Mutating a nanobody against a DUF559 domain-containing protein

The target was a DUF559 domain-containing protein from the Terrabacteria group: MGVAGRDKVSFAREQRRTPNPAEKRLWGALRGQRLGVKFRRQHPIGDFVLDFYWKEKRLAVEVDGGVHEDQADYDEWRDAQLAAHDIRTLRLTDAEVLEDLARVVEMIKSALRERG

The starting nanobody, numbered sequentially along the chain, was: QVQLQESGGGLVQPGGSLRLSCAASGSISSNNGYGWYRQTPGNQRELVATISSGGITSYADSLKGRFTISRENAENTVYLQMNSLKPEDTAIYYCKYIIIAGGKLGDSYWGQGTQVTVSS

Modelled complex:
């Protein structure tokens, strides 16, 4: 058990240290400019840390760890804040990445074309 | 645990102004954000405005220029200044408090809502 005052902030930090196979799998497809562009990993901007970030077109690709439900107003708030930095977010689930990486790559390519 | 108390709603004539306040209390995190949302009968709750811990704001496109979100960190309070009010702005307005941890969103909390009615 945590001590008094140890709250969900500390717990969330611990969860971020857990290896994420989907992020690793997706990074294999993005690294080395394999899609023709350079993605940065774990990119800090404002209050946020983006999983994968294409700076030239300001596209963030985020893999949700799947431990919480995506809530429309929760995601909407974050996306609105990233949009204030002129960043578009493509949000993917672990399952999408692990089960059909080819489809995920096409989604990313499509997002790259729309931004360009 | 965080509790939110909205205030400042009421009845106002078209073209008028209101300032909503939302005071947060309880276990206030060092990194947090706020949002204002509204809900009309028969419709889903919609985002009105957001503000980050560093003061970065965002607004629904249709409301730009009429509404301003701001925050006073020393008082753990967020505000929504609403100008040039129209009957379609009639809604229950909700404050949302969002914990930010490690660059990701954590738990969030909702206020009880405050009614804004724009009518002659």
């Amino acid at each position: 058990m945590g001590v008094a005052g140890r709250d969900k902030v500390s717990f969330a930090r611990e969860q971020r240290r857990t290896p994420n196979p989907a992020e690793k799998r997706l990074w294999g497809a993005l690294r080395g400019q394999r899609l023709g562009v350079k993605f940065r990993r774990q990119h800090p901007i404002g209050d946020f840390v983006l999983d994968f970030y294409w700076k030239e077109k300001r596209l963030a690709v985020e893999v949700d760890g799947g431990v919480h439900e995506d809530q429309a107003d929760y995601d909407e708030w974050r996306d609105a804040q990233l949009a204030a930095h002129d960043i578009r977010t493509l949000r993917l689930t672990d399952a999408e990445v692990l089960e059909d990486l080819a489809r995920v790559v096409e989604m990313i390519k499509s997002a790259l074309r729309e931004r360009g | 645990q965080v509790q939110l108390q909205e205030s400042g709603g009421g009845l106002v004539q078209p073209g008028g102004s209101l300032r909503l306040s939302c005071a947060a209390s309880g276990s206030i995190s060092s990194n947090n954000g706020y949002g204002w949302y509204r809900q009309t009968p028969g419709n889903q709750r919609e985002l009105v405005a957001t503000i980050s811990s560093g003061g970065i704001t965002s607004y629904a496109d249709s409301l730009k220029g009429r509404f301003t979100i701001s925050r006073e960190n020393a008082e753990n309070t967020v505000y929504l200044q609403m100008n040039s009010l129209k009957p379609e702005d009639t809604a229950i307005y909700y404050c949302k408090y969002i914990i930010i941890a490690g660059g990701k969103l954590g738990d969030s909390y909702w206020g009880q809502g405050t009614q804004v009615t724009v009518s002659s």

All structures and binding outcomes here were computed rather than measured.

The first mutant changed S to K at position 52, I to N at 100 and D to Q at 107, and was predicted to bind far more loosely than the starting design. It could not be placed reliably on the target. I100, in CDR3, had rested against the target's D47 and W77, so a polar replacement may have cost useful packing, though the other changes could share the blame.

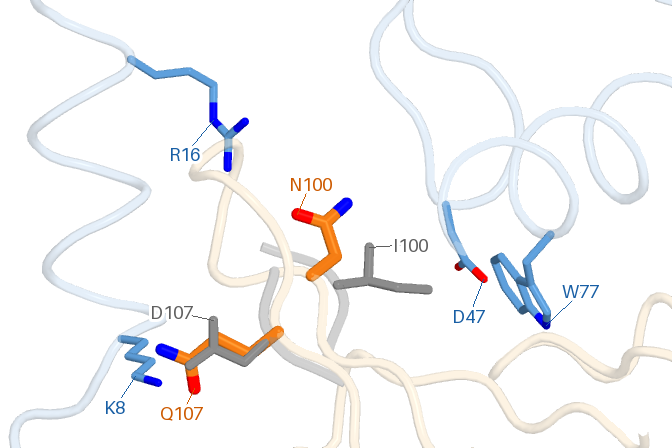
I to N at 100 and D to Q at 107, overlaid on the earlier pose near target D47 and W77, with old side chains gray, new ones orange and target residues blue. Throughout, dashed lines are the polar contacts of just the one model drawn; the text follows the consensus of the predictions, so the two can differ.

With S to K at position 29, K to Y at 96 and I to V at 100, predicted engagement was greatly reduced, and no dependable binding mode emerged. Binder S29 had made no lasting contact, and K96 had only grazed target D73 and Y74. A bulky ring at 96 or a shorter reach from 100 toward target W77 could have been responsible.

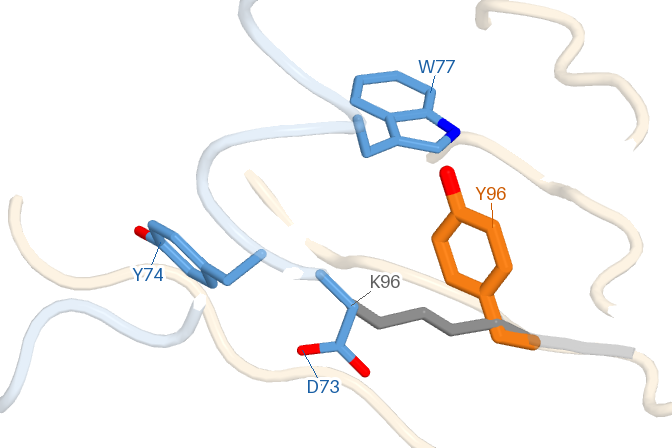
K to Y at 96, overlaid on the earlier pose beside target D73, Y74 and W77.

Next came G to F at position 33, K to R at 96 and G to T at 106, for which modelled binding was far weaker than that of the starting design. The original residues had lightly brushed the target helix carrying D73, Y74 and W77. Each replacement was larger, but without a trustworthy structure, crowding was only a guess.

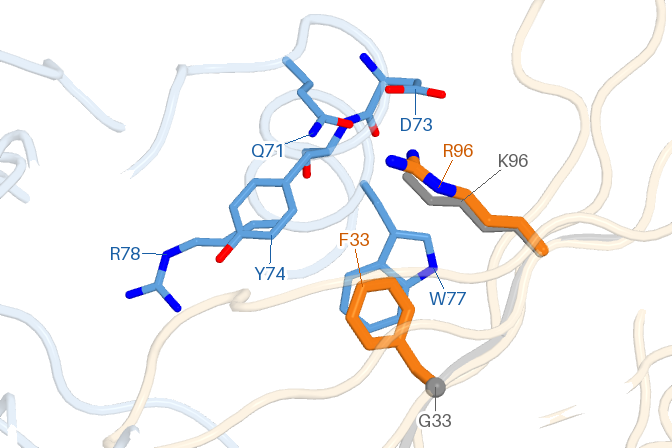
K to R at 96 and G to F at 33, overlaid on the earlier pose near target D73, Y74 and W77.

Changing G to Y at position 33, K to D at 104 and L to G at 105 was expected to loosen binding severely. The mutant's placement was uncertain. Binder K104 had formed salt bridges with target D51 and E62, which an aspartate would probably repel, while glycine removed the side chain that L105 had laid against target Y74, W77 and R78.

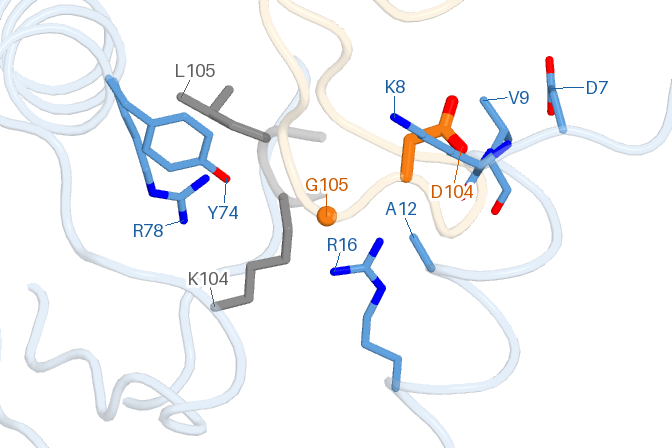
K to D at 104 and L to G at 105, overlaid on the earlier pose near target K8, R16, Y74 and R78.

The predicted effect of G to W at position 106 was improved engagement. The glycine had only skimmed target Y74, whereas the indole lay against K8 and F11 on another target helix, where an aromatic ring and a lysine's aliphatic stem plausibly suited it. The pose shifted too. Binder K96 gained a salt bridge to target D70, and binder I98 and L105 met target Y74 and H68 respectively, while hydrogen bonds to the target backbone at V49 and A80 were lost, as was L105's contact with target W77. This mutant became the current lead.

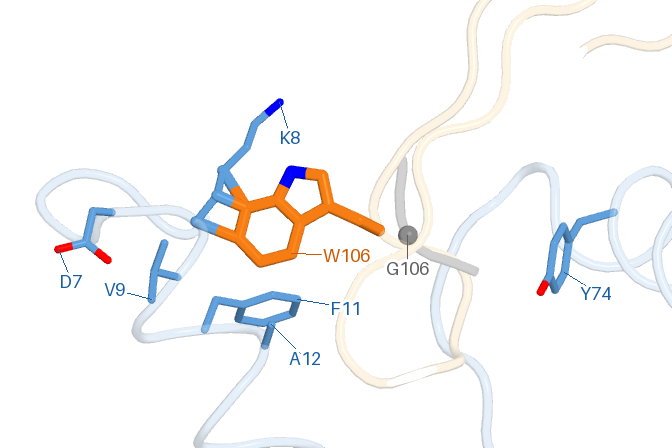
G to W at 106, with target K8, F11 and Y74.

For G to W at position 103, computed binding was weaker than that of the current lead. The new ring pressed against target V49, E62 and R78, and the residue's backbone hydrogen bond moved from target R78 to Y74. Binder I100 lost target D47 and binder L105 lost target H68, suggesting that making room for the ring disturbed the loop.

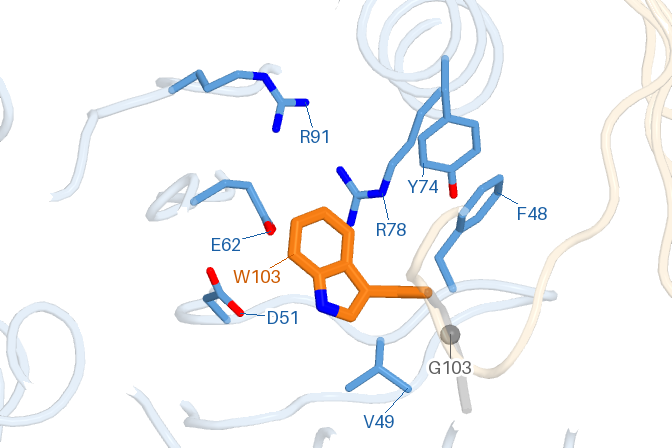
G to W at 103, with target V49, E62, Y74 and R78.

Changing G to A at position 102 gave predicted binding about equal to the current lead's. The glycine had been in glancing contact with target R16 and V49, and the alanine only grazed V49. The methyl group apparently found little to do, and it was not kept.

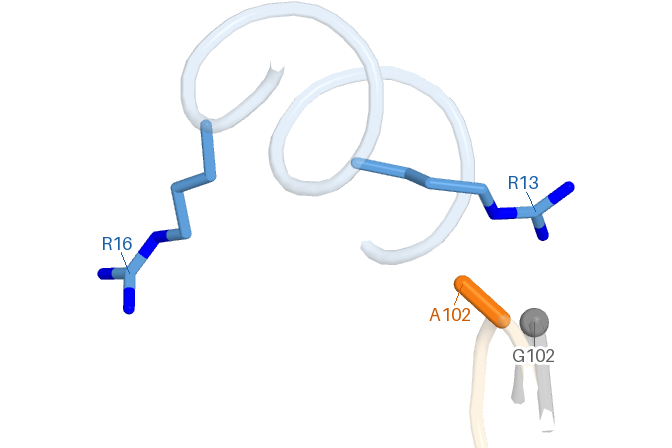
G to A at 102, with target R13 and R16.

With G to T at position 35, T to I at 50 and W to Y at 106, modelled engagement fell sharply, leaving no credible pose. Binder T50 had sat against target W77 and Q81 and hydrogen-bonded to Q81, which an isoleucine side chain cannot do. Added bulk at 35 near target W77, or a smaller ring against target K8 and F11, may also have contributed.

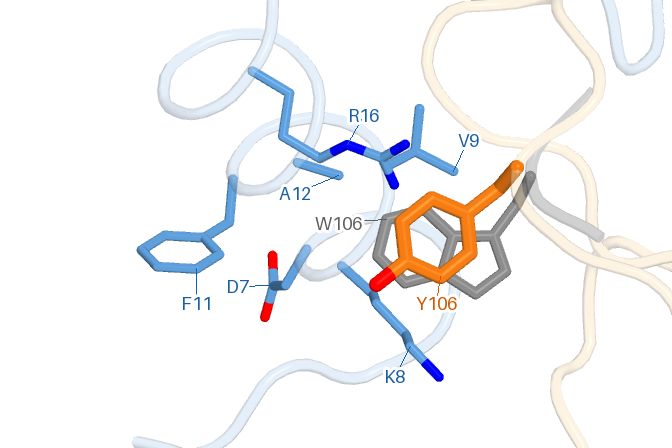
W to Y at 106, with target K8, F11 and A12.

The next mutant carried G to F at position 33, D to E at 107 and Y to F at 109, and its predicted binding was on par with that of the current lead, which stayed. Binder F33 settled against target D47 and W77, but the hydrogen bond from 107 to target H68 and the salt bridge from K96 to target D70 disappeared. Position 109 stayed clear of the target. Gains and losses may have cancelled, and phenylalanine at 33 was evidently tolerable in this background.

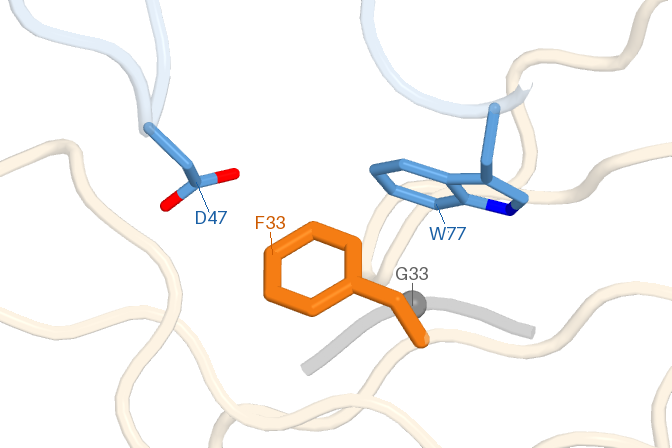
G to F at 33, with target D47 and W77.

Changing Y to A at position 34 was predicted to leave binding much like the current lead's, and it was not carried forward. This CDR1 residue hydrogen-bonded to target W77 through its backbone both before and after, which probably explained why the ring was dispensable.

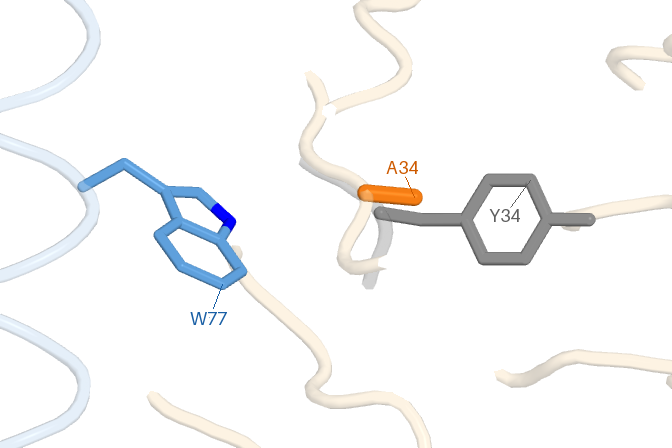
Y to A at 34, with target W77.

The computed effect of S to L at position 52, G to N at 103 and S to N at 108 was a large drop in engagement, with no reliable structure. Binder S52 had lain at the fringe of target D47, W77 and Q81, while the G103 backbone and S108 had hydrogen-bonded to target R78 and D70 respectively. These sites may have needed small residues, although the changes could not be separated.

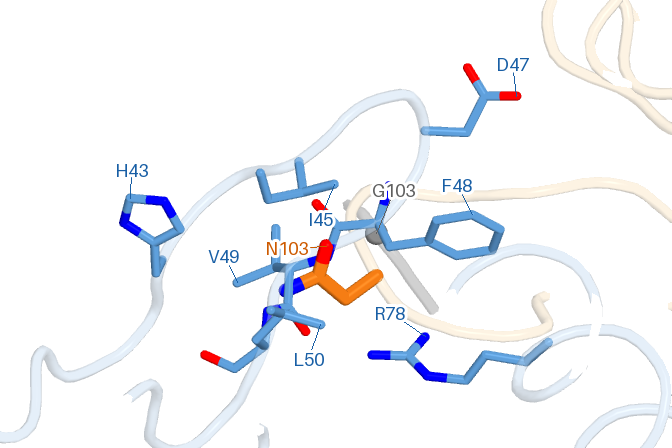
G to N at 103, overlaid on the earlier pose near target F48, V49 and R78.

For G to N at position 33, Y to N at 34 and I to L at 98, predicted binding was far weaker than that of the current lead. Binder I98 had fitted against target Y74 and W77, but leucine only brushed D70 and Y74. Position 34 lost its backbone bond to target W77, and N33 made only faint contact. The nanobody shifted, gaining hydrogen bonds to target D47 while its Y37, L47 and T50 lost contacts with target D73, E76 and W77 respectively. A poorer fit along that helix seemed the likely cause.

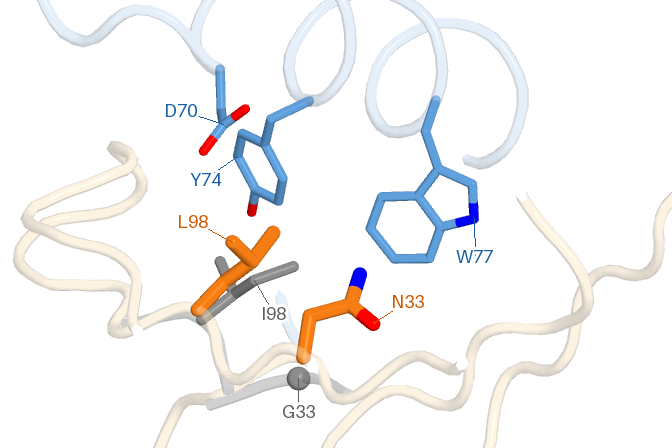
I to L at 98 and G to N at 33, with the old binder overlaid on the new pose near target D70, Y74 and W77.

Changing Y to M at position 109 left expected binding essentially indistinguishable from the current lead's. Neither side chain engaged the target consistently. A backbone hydrogen bond between binder G103 and target V49 returned without evident benefit, and tyrosine was retained.

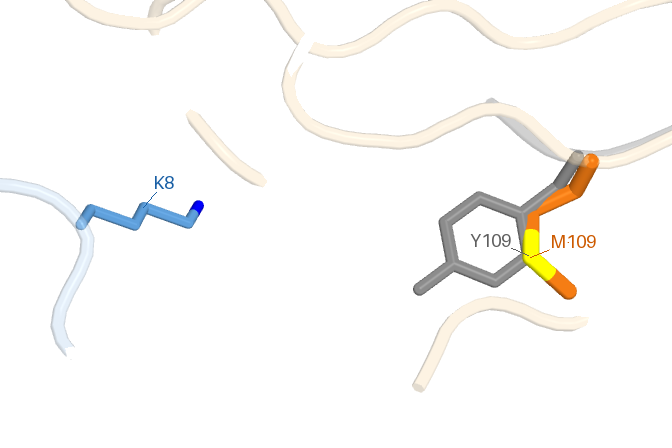
Y to M at 109, with target K8.

With S to F at position 53, predicted engagement was reduced relative to the current lead. This CDR2 serine had hydrogen-bonded to target D47 through both backbone and hydroxyl, whereas phenylalanine merely grazed it, and binder W106 also lost target F11. A carboxylate was probably better served by a small hydrogen-bond donor than by a nonpolar ring.

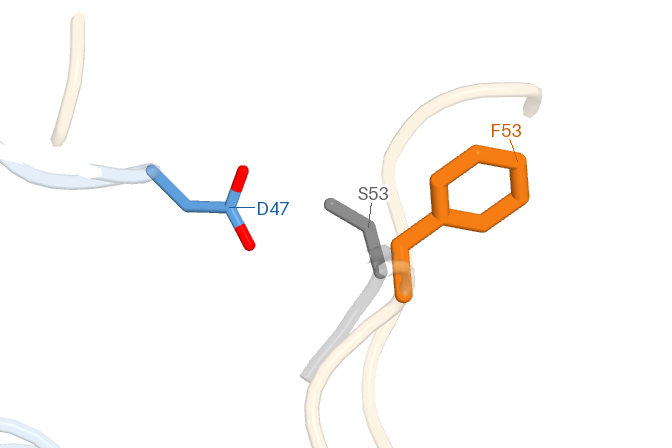
S to F at 53, with target D47.

Next came Y to W at position 34, I to L at 56 and A to V at 101, for which modelled binding was stronger than that of the current lead. Binder W34 kept the backbone bond to target W77, and L56 kept its own to target Q81 while adding packing against A84 and H85. Where binder A101 had hardly reached target A12, valine met K8 and F11, and binder K104 now leaned on target F11 and Q15. Better nonpolar coverage plausibly helped, though no single change could be credited. All three passed into the new lead.

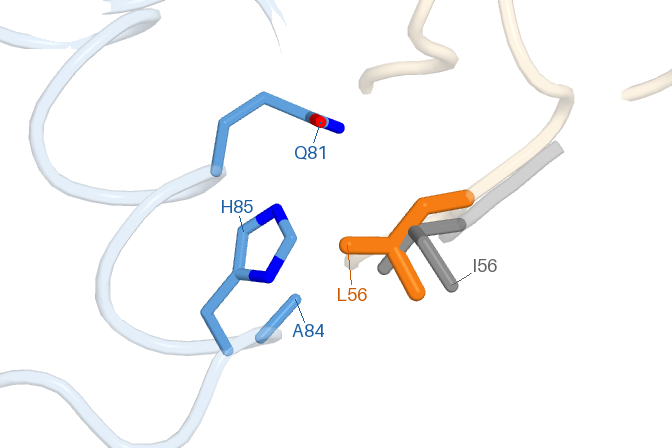
I to L at 56, with target Q81, A84 and H85.

Changing N to I at position 31, V to M at 101 and G to L at 102 was predicted to give binding similar to the current lead's. Binder I31 and L102 made fuller contact with target D47 and A12 respectively, and M101 took over valine's contacts with target K8 and F11. Binder K104 came away from target F11 and Q15, perhaps offsetting the gains, and the changes were not kept.

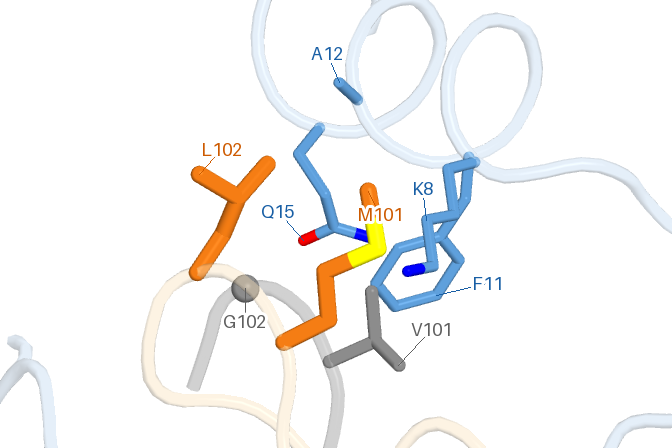
V to M at 101 and G to L at 102, with target K8, F11, A12 and Q15.

With G to T at position 35, S to L at 58 and K to D at 104, computed engagement was greatly reduced, and the complex could not be modelled with confidence. The charge reversal removed binder K104's salt bridge to target D51, and probably its packing against target F11 and Q15. Larger residues at 35 and 58, beside target W77 and A80, could also have interfered.

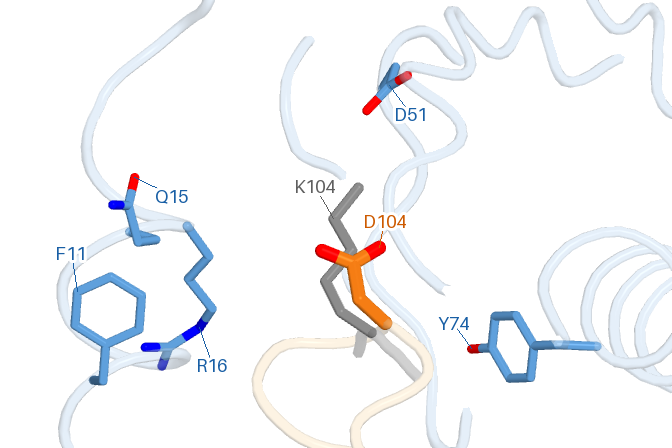
K to D at 104, with target F11, Q15 and D51.

For L to Q at position 105, predicted binding was on par with that of the current lead, which stayed. Leucine had lain against target H68 and Y74, while glutamine found no steady partner. Binder I100 and V101 lost contacts too, but K104 reached target V49 and W106 reached target Q71 and Y74, so the loop seemed able to compensate.

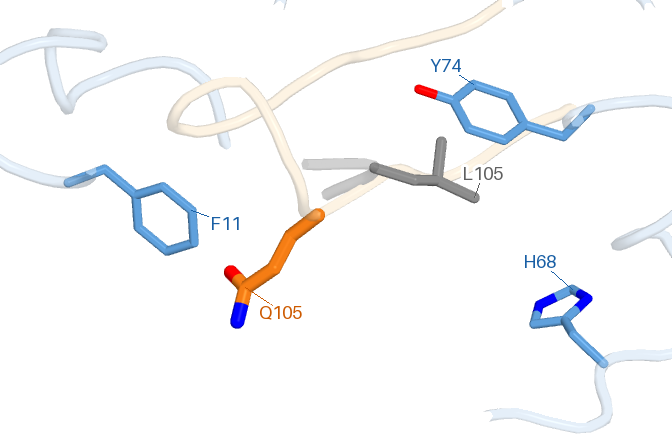
L to Q at 105, with target F11, H68 and Y74.

The best design overall combined G to W at position 106 with Y to W at 34, I to L at 56 and A to V at 101. It was predicted to bind far better than the start, with moderate confidence in the modelled interface. Its sequence was: QVQLQESGGGLVQPGGSLRLSCAASGSISSNNGWGWYRQTPGNQRELVATISSGGLTSYADSLKGRFTISRENAENTVYLQMNSLKPEDTAIYYCKYIIIVGGKLWDSYWGQGTQVTVSS

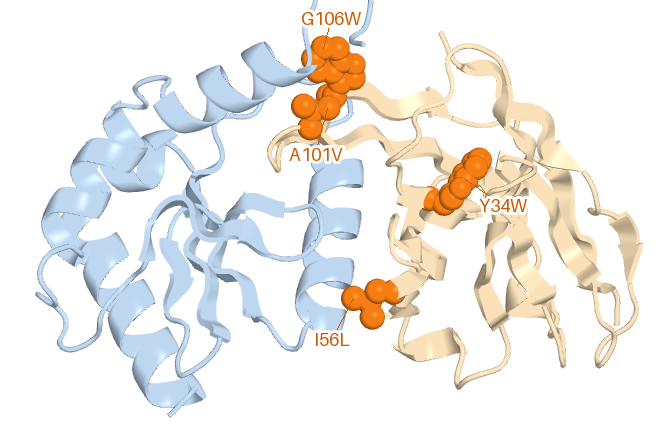
The whole final complex, with the target pale blue, the binder pale orange and side chains that differ from the start as orange spheres.

The predictions favored a binder that covered the target helix around Y74, W77 and Q81 while also reaching target K8 and F11. On the first surface, that meant hydrophobic isoleucines at binder positions 98 and 100, a hydrogen-bonding threonine at 50 and leucine at 56, supported by framework Y37, L47 and W110. On the second, it meant tryptophan at 106, the only change that helped in isolation, with a nonpolar valine or methionine at 101. The target's acidic residues were met by complementary binder side chains: S53 at D47, K104 at D51, and K96 and S108 at D70.

Binder positions 34, 102, 105 and 109 tolerated the single changes tried, whereas the predictions disfavored large aromatics in place of S53 or G103. They also argued for caution with aspartate at 104, threonine at 35 and replacements at 50, 52, 98 or 100, though these were only ever tested alongside other changes.